Interviewer: The target is a bacterial OmpA-like domain-containing protein, possibly just one domain of it, and the binder is a 73-residue minibinder.

Target sequence: MYVNFDTDQTTIRPESEPTVAEVVTLLRQHPQLRLGVEGHTDNTGSPAHNRQLSQGRAQAVVAKLTQAGIATERLRAAGFGSDKPLVANDTEPHKAQNRRVELVKL

Starting design: MSEEERERESERIEREIEELLRRIRAILRALANAPPGDPEGYRRNRRELRRLRIRLRLLMMLNGPSAERRRQQ

How does the design sit?

Designer: Every structure and binding outcome here is computed, not measured. The binder's second helix lies against a helical stretch of the target. Its Ile54, Leu58 and Leu62 cover a patch running from target Pro18 to Leu33, and its Arg57 rests against target Met1. Binder Arg51 forms a salt bridge with target Glu22, while binder Arg55 and Glu16 hydrogen-bond to target Gln29 and His30, respectively.

Interviewer: Start with Arg50Ile and Ile54Gln. Binder Arg50 grazes target Pro18, and Ile54 sits against target Pro18, Thr19 and Glu22. What is the consequence for binding?

Designer: Reduced predicted binding, with no reliable placement of the binder. Polar glutamine may suit that patch poorly, though either mutation could be responsible. The starting design remains the current lead.

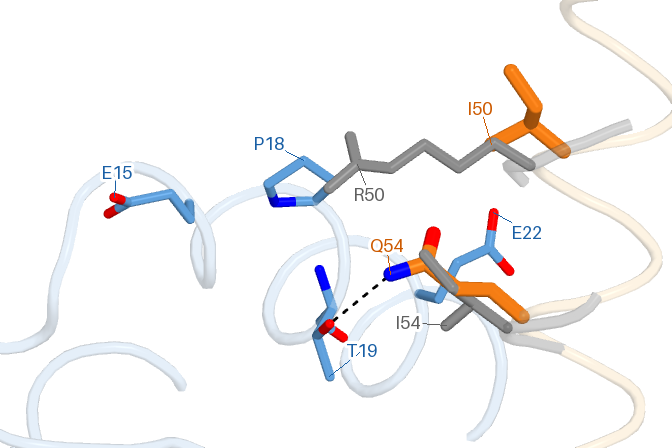
Ile54Gln and Arg50Ile near target Glu15, Pro18, Thr19 and Glu22, with old side chains gray, new ones orange and target residues blue. Throughout, dashed lines are the polar contacts of just the one model drawn; the text follows the consensus of the predictions, so the two can differ.

Interviewer: Next come Met1His, Arg55Thr and Leu58Trp. Binder Met1 brushes target Gln32, Arg55 bonds to target Gln29, and Leu58 nestles among target Met1, Glu22, Val23 and Leu26. Does binding rise?

Designer: No, it is predicted to fall sharply, and the pose becomes uncertain. Tryptophan may be too bulky there and threonine too short to reach Gln29, but this step cannot separate the effects.

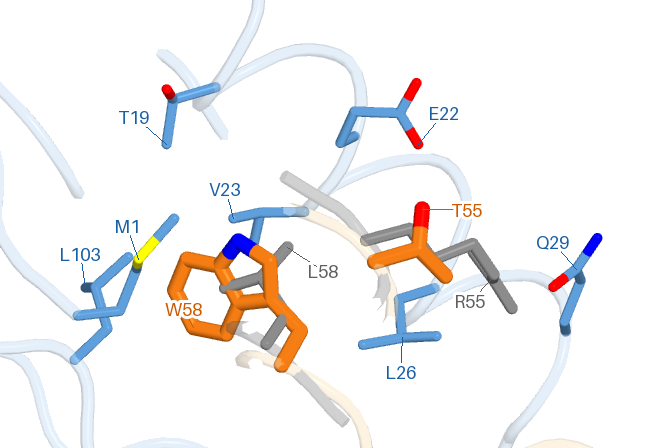
Leu58Trp and Arg55Thr near target Met1, Glu22, Val23, Leu26 and Gln29.

Interviewer: Ile54Arg and Arg55Met change those same binder residues that meet the target's Pro18 patch and Gln29. How does binding shift, if at all?

Designer: Far downward in the prediction, without a trustworthy pose. Plausibly, arginine is too long and polar to replace isoleucine, and methionine cannot supply the old hydrogen bond.

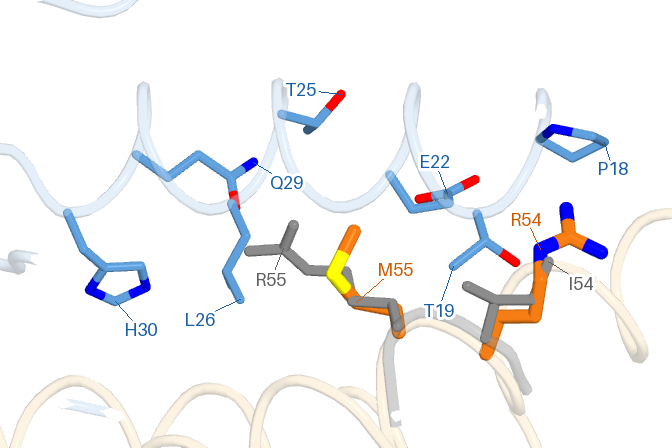
Ile54Arg and Arg55Met near target Pro18, Thr19, Glu22 and Gln29.

Interviewer: Summarise the effect of Ile13Tyr with Arg70Phe. The old residues only skim target His30 and Val104, respectively.

Designer: Essentially unaltered predicted binding, so neither is kept. Binder Tyr13 lies against target His30, Phe70 finds no lasting partner, and binder Glu9 gains a salt bridge with target Lys105. These contacts bring no evident net benefit.

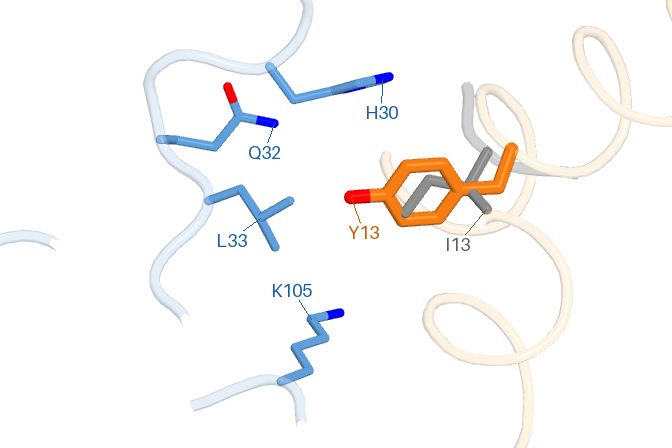
Ile13Tyr beside target His30, Gln32, Leu33 and Lys105.

Interviewer: Binder Met61 lightly touches target Leu103. Does binding rise after Met61Ser?

Designer: No, the prediction stays about flat, and the lead stands. Serine grazes target Met1 and Leu103. Binder Arg55 gains a salt bridge with target Glu22, while binder Leu62 trades target Leu26 for Leu35 and Val104. The interface seems to adjust around the smaller residue.

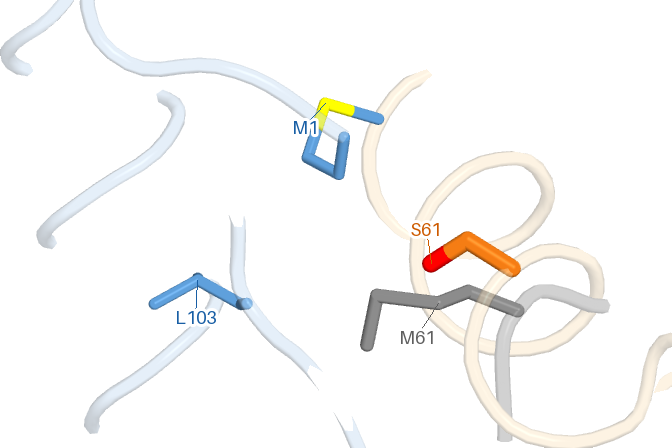
Met61Ser beside target Met1 and Leu103.

Interviewer: Glu3Arg, Arg47Lys and Ala67Glu replace binder residues with no persistent hold on the target. Is there a shift?

Designer: No real shift is predicted, and they are set aside. Binder Arg3 and Lys47 remain unengaged. Glu67 approaches target Glu38, a like charge, without apparent cost overall.

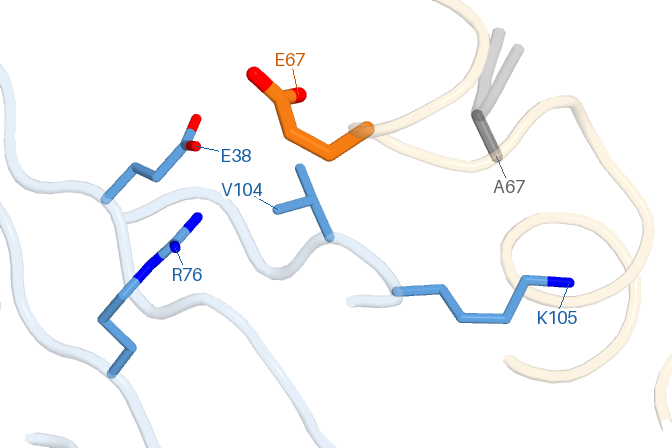
Ala67Glu near target Glu38, Arg76, Val104 and Lys105, with the old binder overlaid on the new pose.

Interviewer: Binder Glu9 also lacks a regular partner in the current lead. What does Glu9Phe do?

Designer: It enhances predicted binding, and this becomes the current lead. The ring settles against target His30 and Gln32, probably turning an idle position on the first helix into useful contact surface.

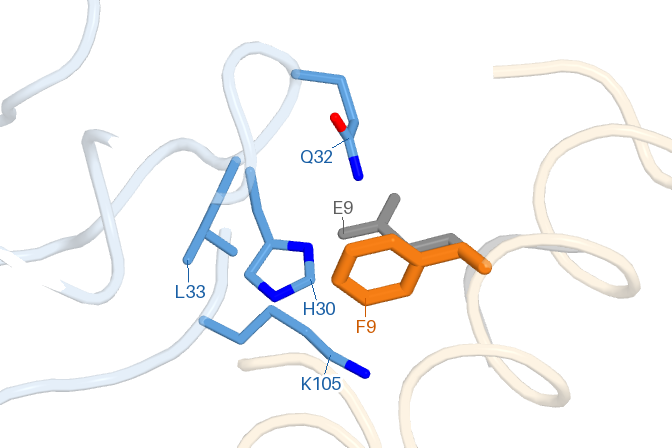
Glu9Phe beside target His30, Gln32, Leu33 and Lys105.

Interviewer: Now Glu16Asp, Arg51Tyr and Arg70Pro. Binder Glu16 bonds to target His30, Arg51 pairs with target Glu22, and Arg70 brushes target Val104. Does binding rise?

Designer: No, the computed binding drops steeply, and no dependable pose emerges. Aspartate shortens the reach, tyrosine removes the positive charge, and proline can disrupt a helix. Any of these could contribute.

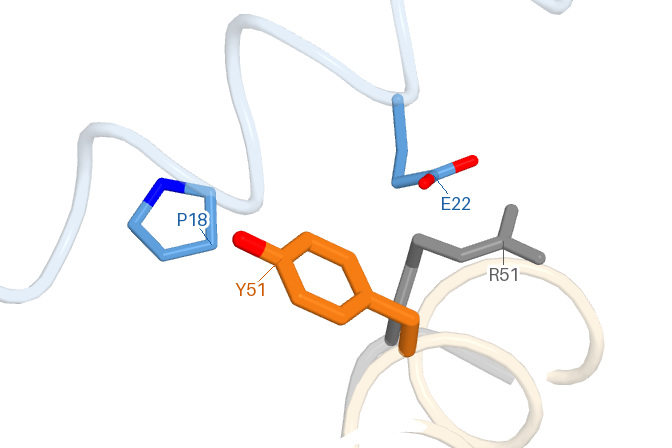
Arg51Tyr beside target Pro18 and Glu22.

Interviewer: Consider Ile13Leu, Leu58Phe and Arg71Met. In the current lead, binder Ile13 leans on target His30, Leu58 occupies its patch around target Val23, and Arg71 forms a salt bridge with target Glu38. Which way does binding move?

Designer: It is predicted to shift far downward, with the binder's placement unresolved. As with tryptophan, a ring at position 58 may crowd the site, though the lost salt bridge or reshaped residue 13 could also matter.

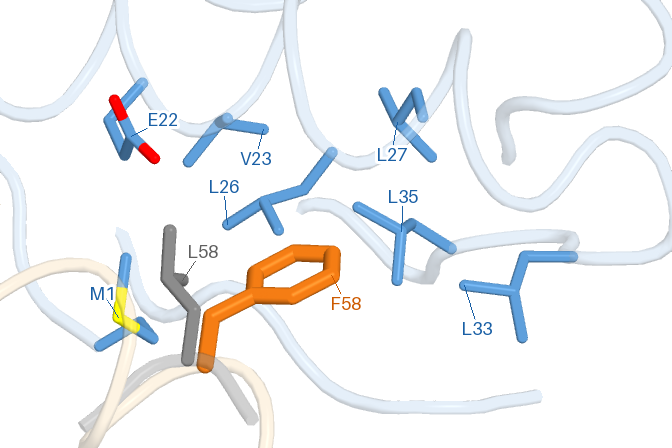
Leu58Phe among target Met1, Glu22, Val23, Leu26 and Leu33.

Interviewer: Take Pro35Gly, Leu62Ala and Ala67Glu. Binder Pro35 is an unengaged loop residue. Leu62 meets target Leu26, Leu33 and Lys105, Ala67 meets target Val104, and both have backbone hydrogen bonds involving target Lys105. What is the consequence?

Designer: Stronger predicted binding, so all three join the current lead. Binder Gly35 stays unengaged, Ala62 retains target Leu33, and both Lys105 bonds survive, although Glu67 sits near target Glu38. Binder Met61 gains target Leu35 as Leu58 loses target Leu26. A smaller residue 62 may let the helix settle differently, but no mutation earns individual credit.

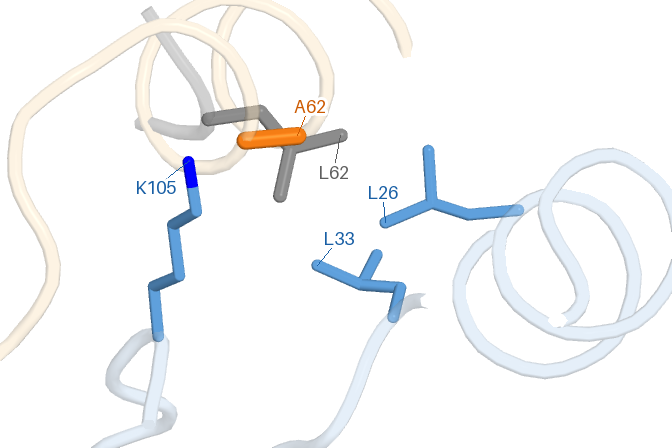
Leu62Ala beside target Leu26, Leu33 and Lys105.

Interviewer: Binder Phe9 covers target His30 and Gln32, and Arg55 now pairs with target Glu22. Does binding rise with Phe9Tyr and Arg55Gln?

Designer: No, it is expected to fall. Binder Tyr9 touches and hydrogen-bonds to target His30 but loses Gln32, while Gln55 replaces the salt bridge with a hydrogen bond. Binder Leu58 regains target Leu26, and Arg12 leaves target His30. The new bonds apparently fail to repay the losses.

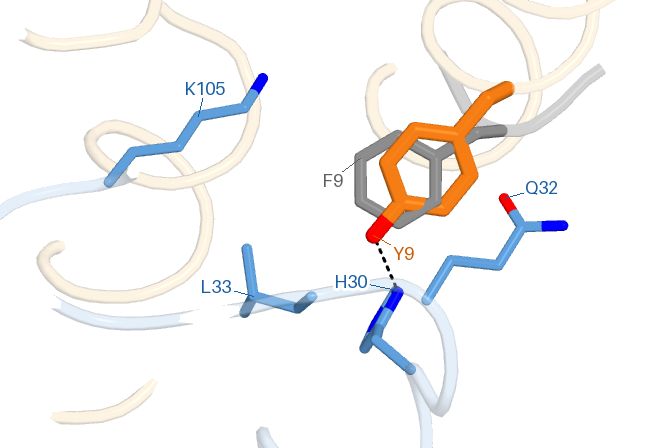
Phe9Tyr beside target His30, Gln32, Leu33 and Lys105.

Interviewer: Phe9Tyr returns with Glu16Lys and Glu67Asp. Binder Phe9 and Glu16 both engage target His30, while Glu67 lies near target Glu38 and bonds through its backbone to target Lys105. How does binding shift?

Designer: Sharply downward, by prediction. Binder Tyr9 again gives up target Gln32, and Lys16 merely skims target Gln29 and His30. Asp67 keeps the backbone bond, and binder Ser66 gains a bond to the target's Leu106 backbone. Losing Glu16's hydrogen bond is one plausible cause.

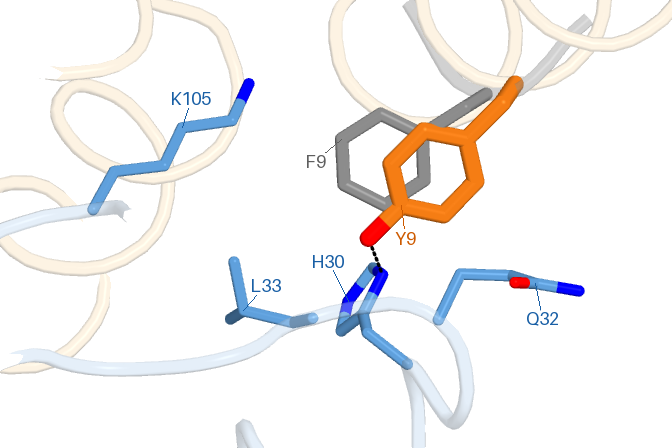
Phe9Tyr shown with target His30, Gln32, Leu33 and Lys105.

Interviewer: And Glu16Lys alone, replacing that hydrogen-bond partner of target His30?

Designer: Greatly reduced predicted binding. Lysine rests against His30 without the bond, while binder Arg12 loses target His30 and Ala62 loses target Leu33. This isolates position 16, and suggests that the histidine needs an acceptor, which lysine cannot provide.

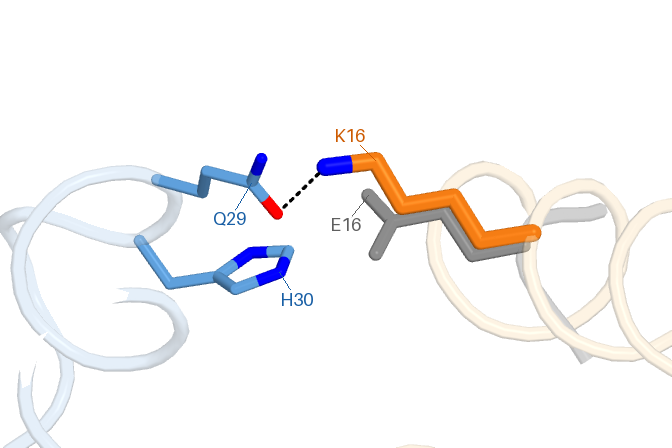
Glu16Lys beside target Gln29 and His30.

Interviewer: Glu16Asp and Leu58Gly replace that same binder glutamate and the leucine contacting target Met1, Glu22 and Val23. Does binding rise?

Designer: No, the modelled binding falls steeply, leaving no convincing pose. Glycine removes the nonpolar side chain and can loosen a helix, while aspartate may fall short of His30. Their shares are unknown.

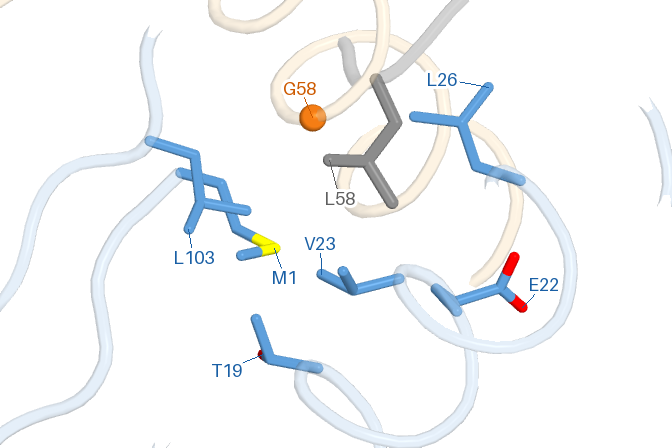
Leu58Gly among target Met1, Thr19, Glu22, Val23 and Leu26.

Interviewer: Binder Arg12 lies against target His30, and Ser66 against target Lys105 and Leu106. Would Arg12Thr with Ser66Asp shift binding?

Designer: It shifts upward in the prediction, giving a new current lead. Binder Thr12 only brushes His30, Asp66 stays against Lys105, and Ala62 loses target Leu33. Binder Glu67 gains a salt bridge with target Arg76 and contact with Leu106, and binder Arg70 bonds to the target's Lys105 backbone. Better seating of the third helix may explain the gain, which belongs to the pair.

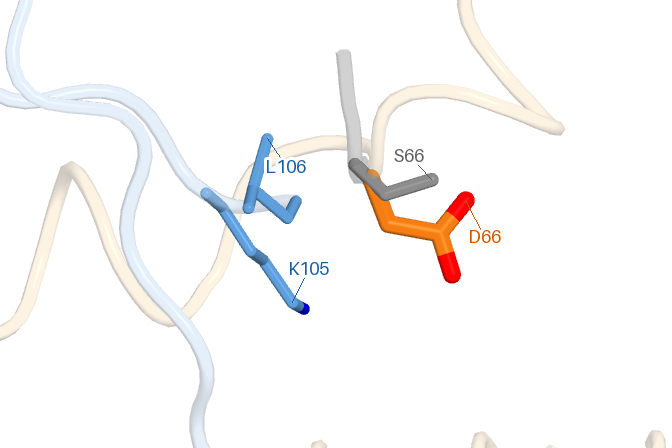
Ser66Asp beside target Lys105 and Leu106.

Interviewer: Summarise Phe9Val with Glu67Lys. Binder Phe9 spans target His30 and Gln32, and Glu67 engages target Arg76, Lys105 and Leu106.

Designer: Much weaker predicted binding. Valine reaches only Gln32. Lys67 keeps its backbone bond but exchanges Arg76 for a salt bridge with target Glu38, and binder Arg70 loses its bond to Lys105. The smaller side chain and the reversed charge could both hurt.

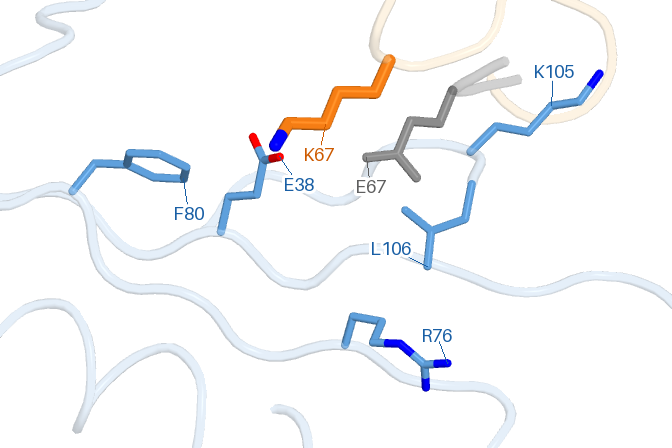
Glu67Lys near target Glu38, Arg76, Lys105 and Leu106.

Interviewer: Try Met1Trp, Ala62Leu and Glu67Asp. Binder Met1 rests on target Gln32, Ala62 has a backbone bond involving target Lys105, and Glu67 holds those same partners. Does binding rise?

Designer: No, it is predicted to fall a long way. Binder Trp1 keeps Gln32. Leu62 touches target Leu26, Leu33 and Lys105 but lacks the backbone bond, and Asp67 disengages. Binder Met61 trades target Leu35 and Val104 for Leu103, and Ile13 leaves target His30. Added bulk and a shorter acid may together unseat this region.

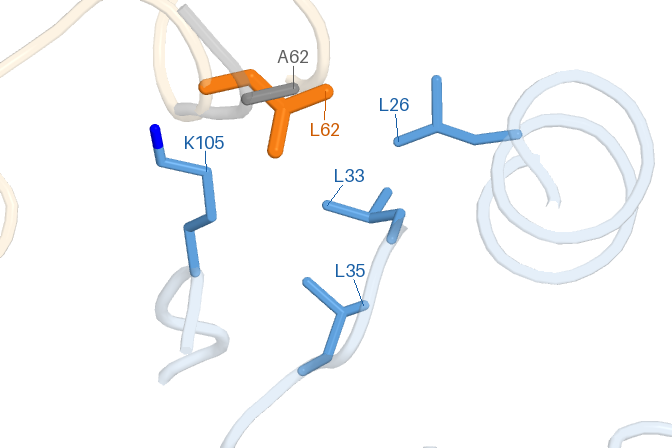
Ala62Leu beside target Leu26, Leu33, Leu35 and Lys105.

Interviewer: Which design comes out best overall?

Designer: The one carrying Glu9Phe, Arg12Thr, Pro35Gly, Leu62Ala, Ser66Asp and Ala67Glu. Its predicted binding is far better than the starting design's, and its interface is modelled with confidence.

Final design: MSEEERERFSETIEREIEELLRRIRAILRALANAGPGDPEGYRRNRRELRRLRIRLRLLMMANGPDEERRRQQ

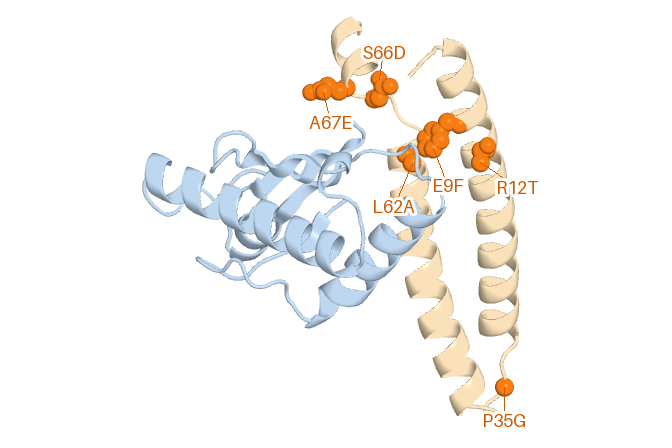
The whole final complex, with the target pale blue, the binder pale orange and side chains that differ from the start as orange spheres.

Interviewer: So what does this target want from a binder?

Designer: The clearest preferences come from mutations made alone. The predictions favor phenylalanine at binder position 9, over target His30 and Gln32, and glutamate at 16, hydrogen-bonding to His30.

The rest is inferred from combined mutations. Along the second helix, the predictions favor medium-sized aliphatic side chains, Ile54 and Leu58, on the patch around target Pro18, Glu22 and Val23. Arginines at binder positions 51 and 55 flank them, serving target Glu22 and Gln29. Further along, they favor a small residue at 62, backbone hydrogen bonds around target Lys105, and binder Asp66 with Glu67, the latter reaching target Arg76.

They argue against lysine at binder position 16 and, less certainly, aspartate there, polar residues at 54, rings or glycine at 58, and shortening or reversing the acid at 67. An added hydrogen bond or salt bridge is no guarantee of better predicted binding, especially when it displaces an existing contact.